Mutating a nanobody against a HAD-IA family hydrolase

The target is a HAD-IA family hydrolase from Ectothiorhodospiraceae: MDKMASFKAMLFDLDGTLADTFPDLLVTLEESYREAGRLCPNESLSADRLRPFVSKGARSMVAAASDAELDPATIDAIHDRFLALYLEGIARKTRLYAGIEPLLEWLEGQGLPWGVVTNKLIDPALRLIGALGLDKRAACIVGGDSAARAKPHPEPMLLACERISIAPEDIVYVGDARTDIEAGRAVGSITVSAGWGYLDPADPPSGWGADIHVDSPRELLERAMRERIASPA

The starting nanobody, numbered sequentially along its chain, is: QVQLQESGGGLVQPGGSLRLSCAASGFTFSDNIMRWYRQAPGEEREFVAFIIPSGGITNYADSVKGRFTISRDNGKNTLYLQMNSLKPEDTAVYFCVAEDRYGRSSWGQGTQVTVSS

Folding the sequences together gives this model.
């Protein structure tokens, strides 16, 4: 059965799905530690060590970057600086993943709305999406604080569907974390795991229960083109 | 302050056409998703159509698809709804709605459309 035969919209996670945000996150993390007067060991800021924490949020990355357990007040102080620095230097190194732009262009050429559902806070998400030139093309942008609860809770997905006036079962949701697949499944959407994102080796995509797994944006586009039956909608 | 002023409503016979306009001021029109909603007496508000800021993507309720066309002119800060092949069930107050980048909605006062023989 072609699972993407009749979808009416595609929704995406941001970090690790649409955009490779980790280079900016890493530089900002290093600077926030330095401004707090703390030495951050190179091994604590290893890209491989920190990459799985991107989907868990900036505060989790701050806590994970330290070799020592920091008290909550110190974590909060570094996190506040991280957010300020990140907003100041938004999208310095962040780029769309290869194949995303052709995918978005194809969706737009088909008259299919697309949007963003991310656990990233709405203000940095809007700044990033604007800097990437996508803000006037998206049909909705839902941030981690846009609903009362974040993914994997279904509320962010339901909010997005309401804003675009498309039922959840007519949505393809694409994400690079278990929490994305859980949120999409909770509302009955078609779920796609993005194999190009910030994967946790301890929790591989095969265990998430996604309807579809793809290893690149190009593979997603090719599959959507092959499976979709255009309908008057 | 956001201002949305709908116009173009009126009485029309079944099968007729009307064009609604919504003049917008007090905000950056070209940054907003624009929508039409309608409400018949005693009914809840019903989604009709939306159009994204660039104008490149539109969406319609199934009940109006193929008969209604939403459009926008960002140079004139105006939203439109062309309504063709009107039916008695299209009778409602039609509202212009602006949604900012945060998902916050501002509503116009509405314009009455009545489809009756």
């Amino acid at each position: 059965m072609d699972k993407m035969a009749s979808f009416k919209a595609m929704l995406f996670d941001l970090d690790g799905t649409l955009a490779d945000t980790f280079p900016d996150l890493l530089v900002t993390l290093e600077e926030s530690y330095r401004e707090a007067g703390r030495l951050c060991p190179n091994e604590s800021l290893s890209a491989d060590r920190l990459r799985p924490f991107v989907s868990k949020g900036a505060r989790s990355m701050v806590a994970a970057a330290s070799d020592a357990e920091l008290d909550p007040a110190t974590i909060d102080a570094i996190h506040d600086r991280f957010l300020a620095l990140y907003l100041e230097g938004i999208a310095r190194k962040t780029r769309l993943y290869a194949g995303i732009e052709p995918l978005l262009e194809w969706l737009e050429g088909q008259g299919l709305p697309w949007g963003v559902v991310t656990n990233k806070l709405i203000d940095p998400a809007l700044r990033l999406i604007g800097a990437l030139g996508l803000d006037k093309r998206a049909a909705c942008i839902v941030g981690g604080d846009s609903a009362a609860r974040a993914k994997p809770h279904p509320e962010p997905m339901l909010l997005a569907c309401e804003r675009i006036s498309i039922a959840p079962e007519d949505i393809v949701y694409v994400g690079d974390a278990r929490t994305d697949i859980e949120a999409g499944r909770a509302v009955g959407s078609i779920t796609v795991s993005a194999g190009w994102g910030y994967l946790d080796p301890a929790d591989p995509p095969s265990g998430w229960g996604a309807d579809i797994h793809v290893d690149s944006p190009r593979e997603l586009l090719e599959r959507a083109m092959r499976e979709r039956i255009a309908s008057p909608a | 302050q956001v201002q949305l002023q709908e116009s173009g409503g009126g009485l029309v016979q079944p099968g007729g056409s009307l064009r609604l306009s919504c003049a917008a001021s007090g905000f950056t029109f070209s940054d907003n998703i624009m929508r039409w909603y309608r409400q018949a007496p005693g009914e809840e508000r019903e989604f009709v159509a939306f159009i994204i800021p660039s104008g490149g993507i539109t969406n319609y309720a199934d009940s109006v698809k193929g008969r209604f066309t939403i459009s926008r002119d960002n140079g004139k800060n105006t939203l439109y709804l062309q309504m063709n092949s009107l039916k008695p069930e299209d009778t409602a107050v039609y509202f212009c709605v602006a949604e900012d980048r945060y998902g916050r909605s501002s509503w116009g006062q509405g314009t009455q459309v009545t489809v009756s023989s």

Every structure and effect here is computed rather than measured, with each outcome resting on how a model rates the predicted interface.

What happens with Ile57Ala in the binder's CDR2 loop?

Prediction: The variant ranks about level with the starting design, which remains the baseline. Ile57 lies against target Glu108, Leu112 and Pro113, whereas the smaller alanine reaches only Pro113. Binder Arg35 gains a hydrogen bond to target Ser165, which may offset the loss.

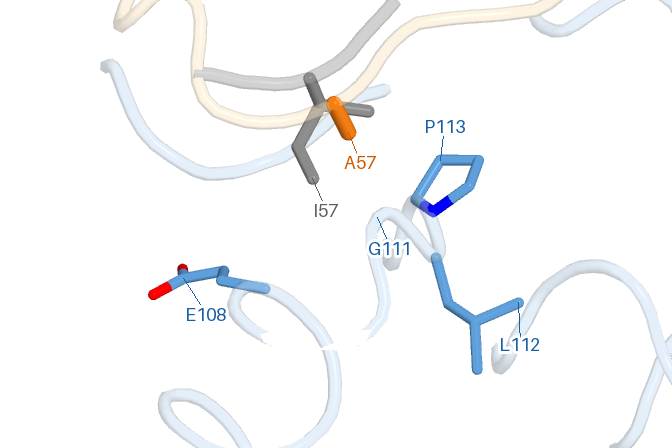
Ile57Ala is shown with the old side chain gray, the new one orange, and target Glu108, Gly111, Leu112 and Pro113 blue. These views use one predicted model apiece and draw its polar contacts as dashes; the text follows the consensus of the predictions, so the two can differ.

How do Gly56Ala and Ile57Leu fare together in CDR2?

Prediction: The pair ranks higher and becomes the baseline. Position 56 has no lasting target contact before or after. Leu57 keeps hydrophobic bulk against target Glu108 and Leu112 but misses Pro113 in this model, and binder Asn59 loses target Ile166. These contacts do not explain the gain, and neither mutation can be credited alone.

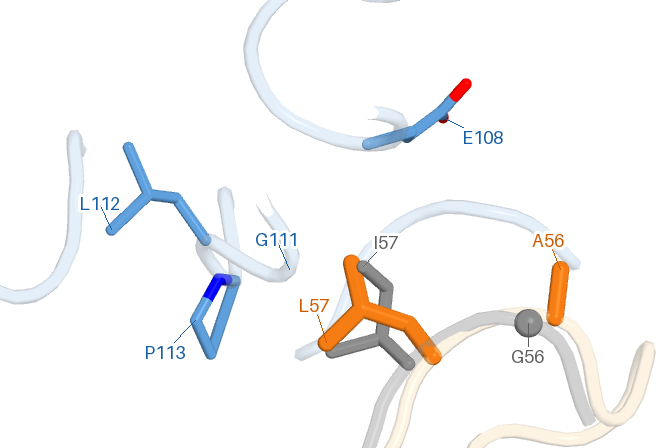
Gly56Ala and Ile57Leu appear with target Glu108, Gly111, Leu112 and Pro113.

What does Ser30Gln do in CDR1?

Prediction: Predicted binding is weaker, so serine stays. Both residues hydrogen bond to target Lys136 through their backbone, leaving the cost of the longer side chain unexplained.

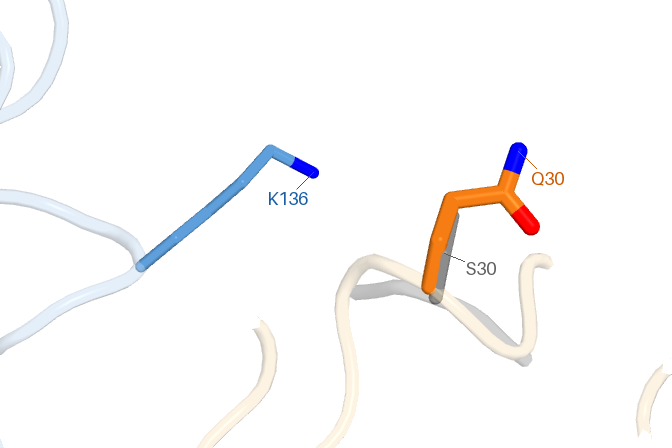
Ser30Gln is shown with target Lys136.

What follows from Ile52Thr in CDR2?

Prediction: The variant ranks far lower and is dropped. Ile52 rests on target Arg137 and Ala139, while the smaller, more polar threonine keeps only Ala139. Binder Glu99 also loses contact with target Arg163. Position 52 probably needs enough nonpolar surface to cover this target loop.

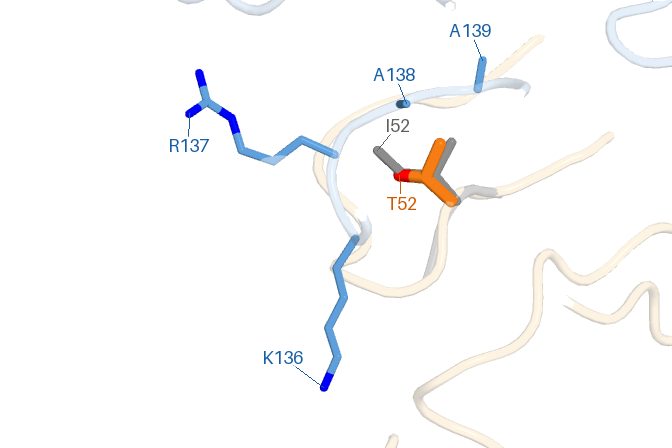
Ile52Thr appears with target Lys136 through Ala139.

How does the design respond to Arg35Pro in CDR1?

Prediction: Predicted binding is much weaker, and arginine is retained. Arg35 lies against target Arg163 and hydrogen bonds to its backbone, but the variant cannot be placed reliably. Proline cannot donate that bond and may also distort the binder's backbone.

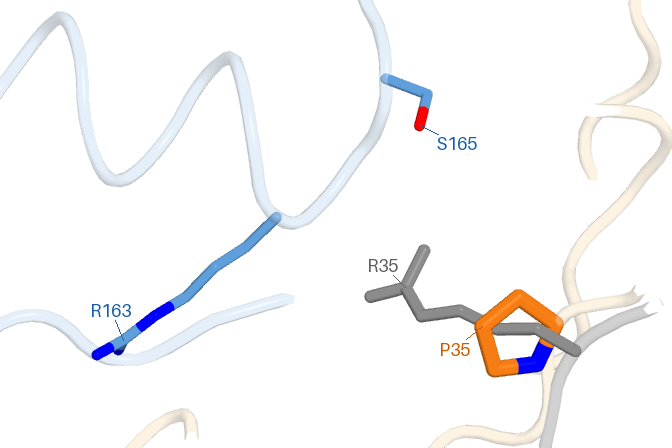
Arg35Pro is drawn with target Arg163 and Ser165.

What about Thr58Tyr in CDR2 with Glu99Gly in CDR3?

Prediction: This variant ranks far below the baseline, and neither mutation is kept. Thr58 only grazes target Gly111, and Glu99 leans on target Arg163. After the change, no dependable binding pose emerges. Added bulk at 58, or lost contact and a looser loop at 99, could be responsible.

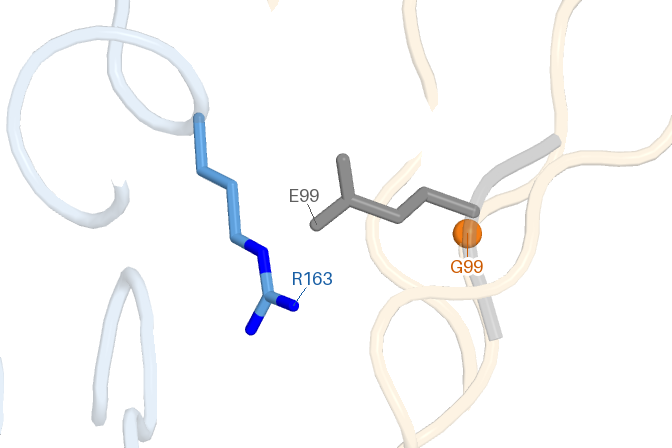
Glu99Gly is shown with target Arg163.

What is the effect of Ser30Asp in CDR1?

Prediction: Predicted binding is essentially unchanged, and the baseline stands. The backbone hydrogen bond to target Lys136 gives way to a faint contact, with no salt bridge despite the opposite charges. That hydrogen bond therefore seems dispensable.

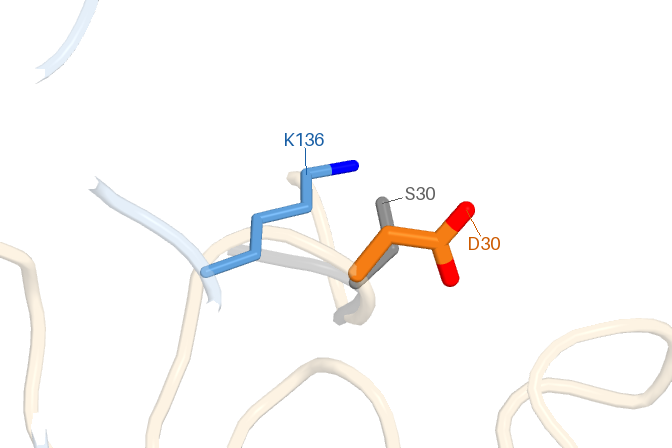
Ser30Asp appears with target Lys136.

How does Asn59Glu fare in CDR2?

Prediction: It ranks much lower, so asparagine stays. Asn59 hydrogen bonds to the backbone of target Ile164, whereas the variant's placement is uncertain. An amide can donate a hydrogen bond to a backbone carbonyl and a charged glutamate cannot, which plausibly explains the drop.

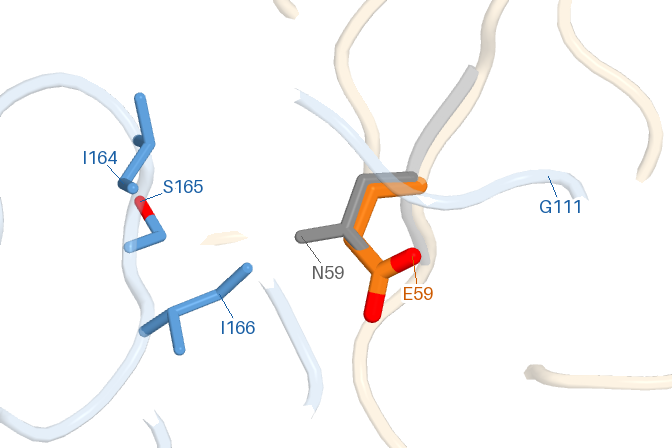
Asn59Glu is drawn with target Gly111, Ile164, Ser165 and Ile166.

What happens when CDR3 takes both Arg101Val and Gly103Asp?

Prediction: Predicted binding weakens, and the pair is set aside. In the baseline, Arg101 rests on target Leu126 and Gly103 brushes target Arg163. The variant docks differently, with Val101 against target Leu25 and Ala58, and Asp103 making hydrogen bonds to target Tyr86 and a salt bridge to target Lys120. These attractive-looking contacts apparently do not make up for leaving the original pose.

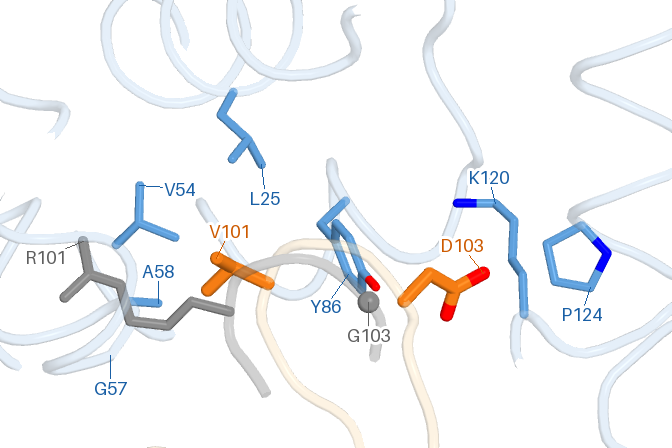
Arg101Val and Gly103Asp appear with target Leu25, Ala58, Tyr86 and Lys120, with the baseline binder overlaid on the variant's pose.

What does the charge reversal Arg35Glu do in CDR1?

Prediction: The variant ranks lower and is not kept. Arginine's hydrogen bond and packing with target Arg163 are replaced by a salt bridge from Glu35 to target Lys93, in a different pose. This suggests that Arg35 helps set where the nanobody sits.

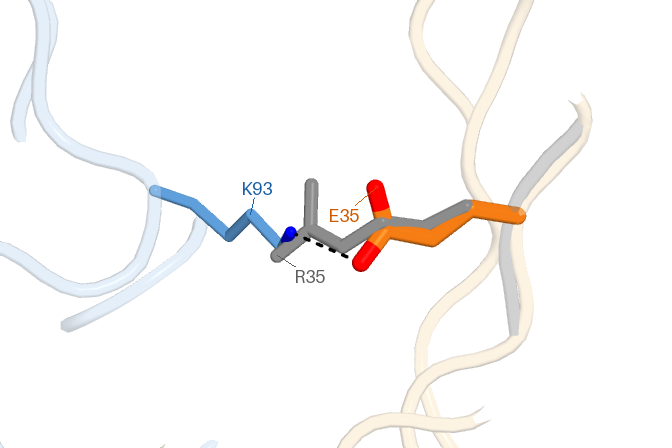
Arg35Glu appears with target Lys93, with the baseline binder overlaid on the variant's pose.

How does Tyr102Phe in CDR3 compare with the baseline?

Prediction: Predicted binding is far weaker, so tyrosine remains. Tyr102 sits against target Ile122 and Leu126, hydrogen bonds to target Asp123, and reaches target Arg163 with a bond from its own backbone. Phenylalanine yields no trustworthy pose. Since only the hydroxyl is removed, the bond to Asp123 is probably a key anchor.

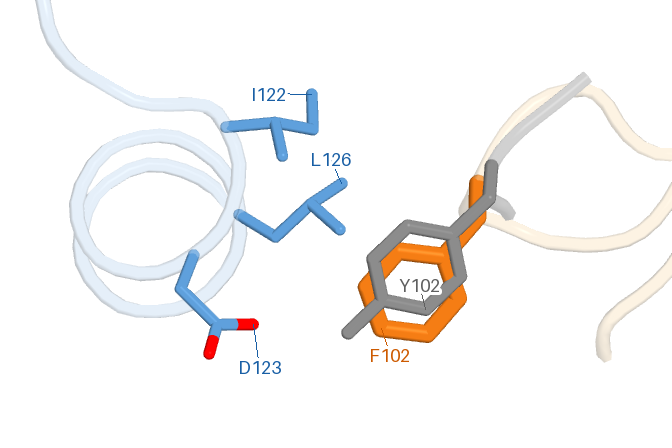
Tyr102Phe is shown with target Ile122, Asp123 and Leu126.

What comes of Thr58Met in CDR2?

Prediction: Predicted binding is stronger, and Met58 joins the baseline. Like threonine, methionine makes only glancing contact with target Gly111, so the contacts offer no clear reason for the improvement.

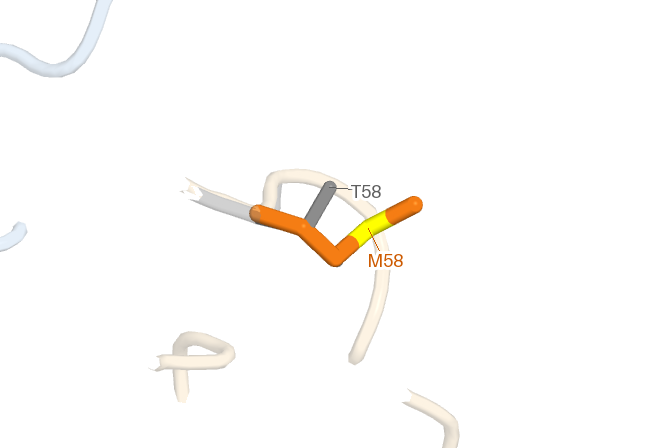
Thr58Met is shown with no target residue close enough to be drawn.

What happens with Gly103Tyr in CDR3?

Prediction: The variant ranks lower, and glycine stays. Where glycine hardly reaches target Arg163, tyrosine presses against it and target Cys140, and hydrogen bonds to the backbone of target Ile141. However, binder Ile33 loses target Ala139, and binder Phe50 and Leu57 both lose target Pro113. Fitting the ring may pull the rest of the interface out of place.

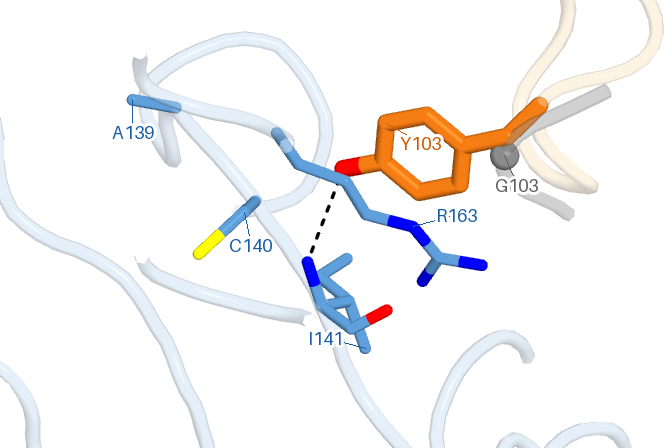
Gly103Tyr is drawn with target Ala139, Cys140, Ile141 and Arg163.

How do Arg35Phe in CDR1 and Gly103Glu in CDR3 fare together?

Prediction: They rank far lower and are discarded. Arg35 and, marginally, Gly103 meet target Arg163 in the baseline, but the variant has no reliable placement. Phenylalanine cannot replace arginine's hydrogen bond, which fits the other losses at 35, though Gly103Glu may contribute too.

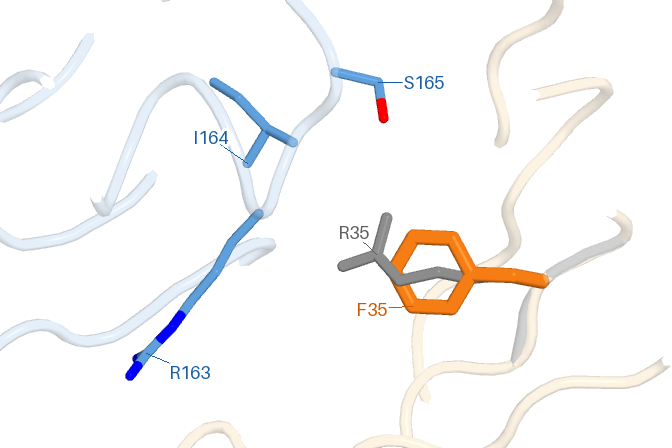
Arg35Phe appears with target Arg163, Ile164 and Ser165, with the variant overlaid on the baseline's pose.

What is the effect of Ile33Asn in CDR1?

Prediction: The ranking is about the same, so the baseline keeps isoleucine. Nonpolar contact with target Ala139 is traded for a hydrogen bond to its backbone. Binder Asn59 gains a bond to the backbone of target Ser165, while binder Leu57 loses target Pro113. The changes seem to balance.

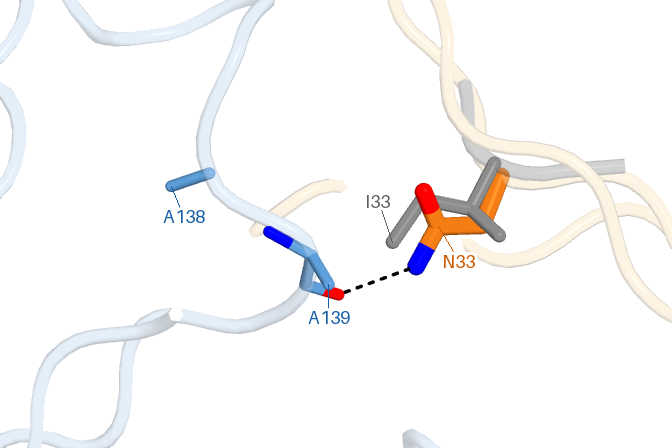
Ile33Asn is shown with target Ala138 and Ala139.

What does Arg101Tyr do in CDR3?

Prediction: It ranks higher and is carried forward. Arginine rests only on target Leu126. Tyrosine keeps that contact, adds target Asp135, Ala138, Cys140 and Ile141, and hydrogen bonds to the backbones of Asp135 and Ala138. A ring tipped with a hydroxyl appears to suit this mix of nonpolar side chains and exposed backbone, even though binder Arg35 and Glu99 lose their packing against target Arg163.

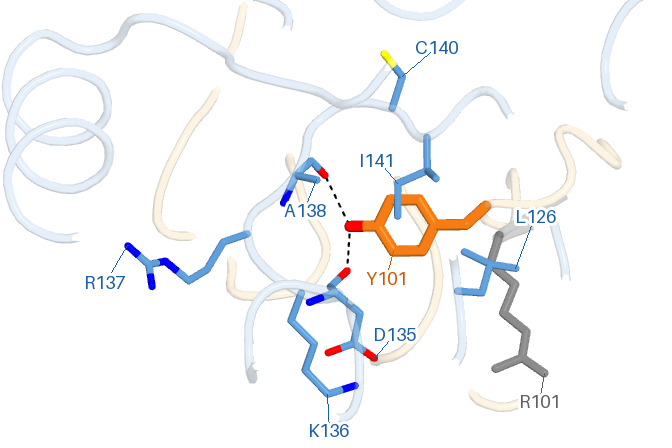
Arg101Tyr is drawn with target Leu126, Asp135, Ala138, Cys140 and Ile141.

How does the design respond to Pro53Glu in CDR2?

Prediction: Predicted binding is much weaker, and proline is retained. Pro53 lies against target Lys136, and although glutamate could in principle pair with lysine, the model finds no convincing pose. Proline's rigid ring may hold CDR2 in a shape that fits the target.

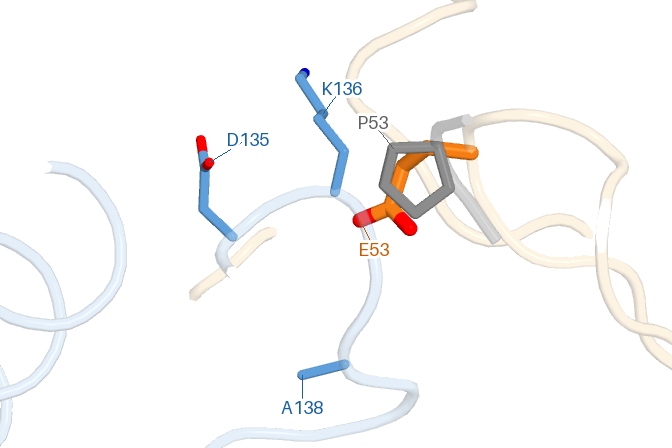
Pro53Glu appears with target Asp135, Lys136 and Ala138.

The best design overall carries Gly56Ala, Ile57Leu, Thr58Met and Arg101Tyr. It ranks far higher than the start, and its interface is predicted with confidence. Its sequence is: QVQLQESGGGLVQPGGSLRLSCAASGFTFSDNIMRWYRQAPGEEREFVAFIIPSGALMNYADSVKGRFTISRDNGKNTLYLQMNSLKPEDTAVYFCVAEDYYGRSSWGQGTQVTVSS

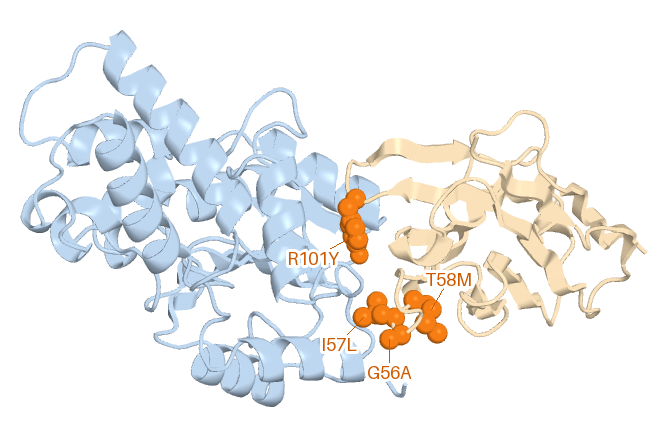
The whole final complex shows the target in pale blue, the binder in pale orange, and side chains that differ from the start as orange spheres.

What does this target want from a binder?

The predictions favor tyrosines at binder positions 101 and 102, with both rings against target Leu126 and hydrogen bonds to target Asp123 and the backbones of Asp135 and Ala138. They also favor side chains that donate hydrogen bonds, Arg35 and Asn59, facing the target backbone at Arg163 and Ile164. In CDR2, they favor hydrophobic Ile52 and rigid Pro53 against the target loop from Lys136 to Ala139, along with Met58 and the pairing of Ala56 with Leu57. Binder Asp31 forms a salt bridge with target Lys136, Ser54 bonds to that lysine's backbone, and Phe47 and Phe50 add packing, though these positions are untested.

Binder position 33 tolerates asparagine, 57 tolerates alanine, and 30 accepts aspartate better than glutamine. The predictions argue against replacing Arg35, removing the Tyr102 hydroxyl, putting threonine at 52, or placing glutamate at 53 or 59. They also favor leaving glycine at 103, where a tyrosine's new contacts come with losses elsewhere.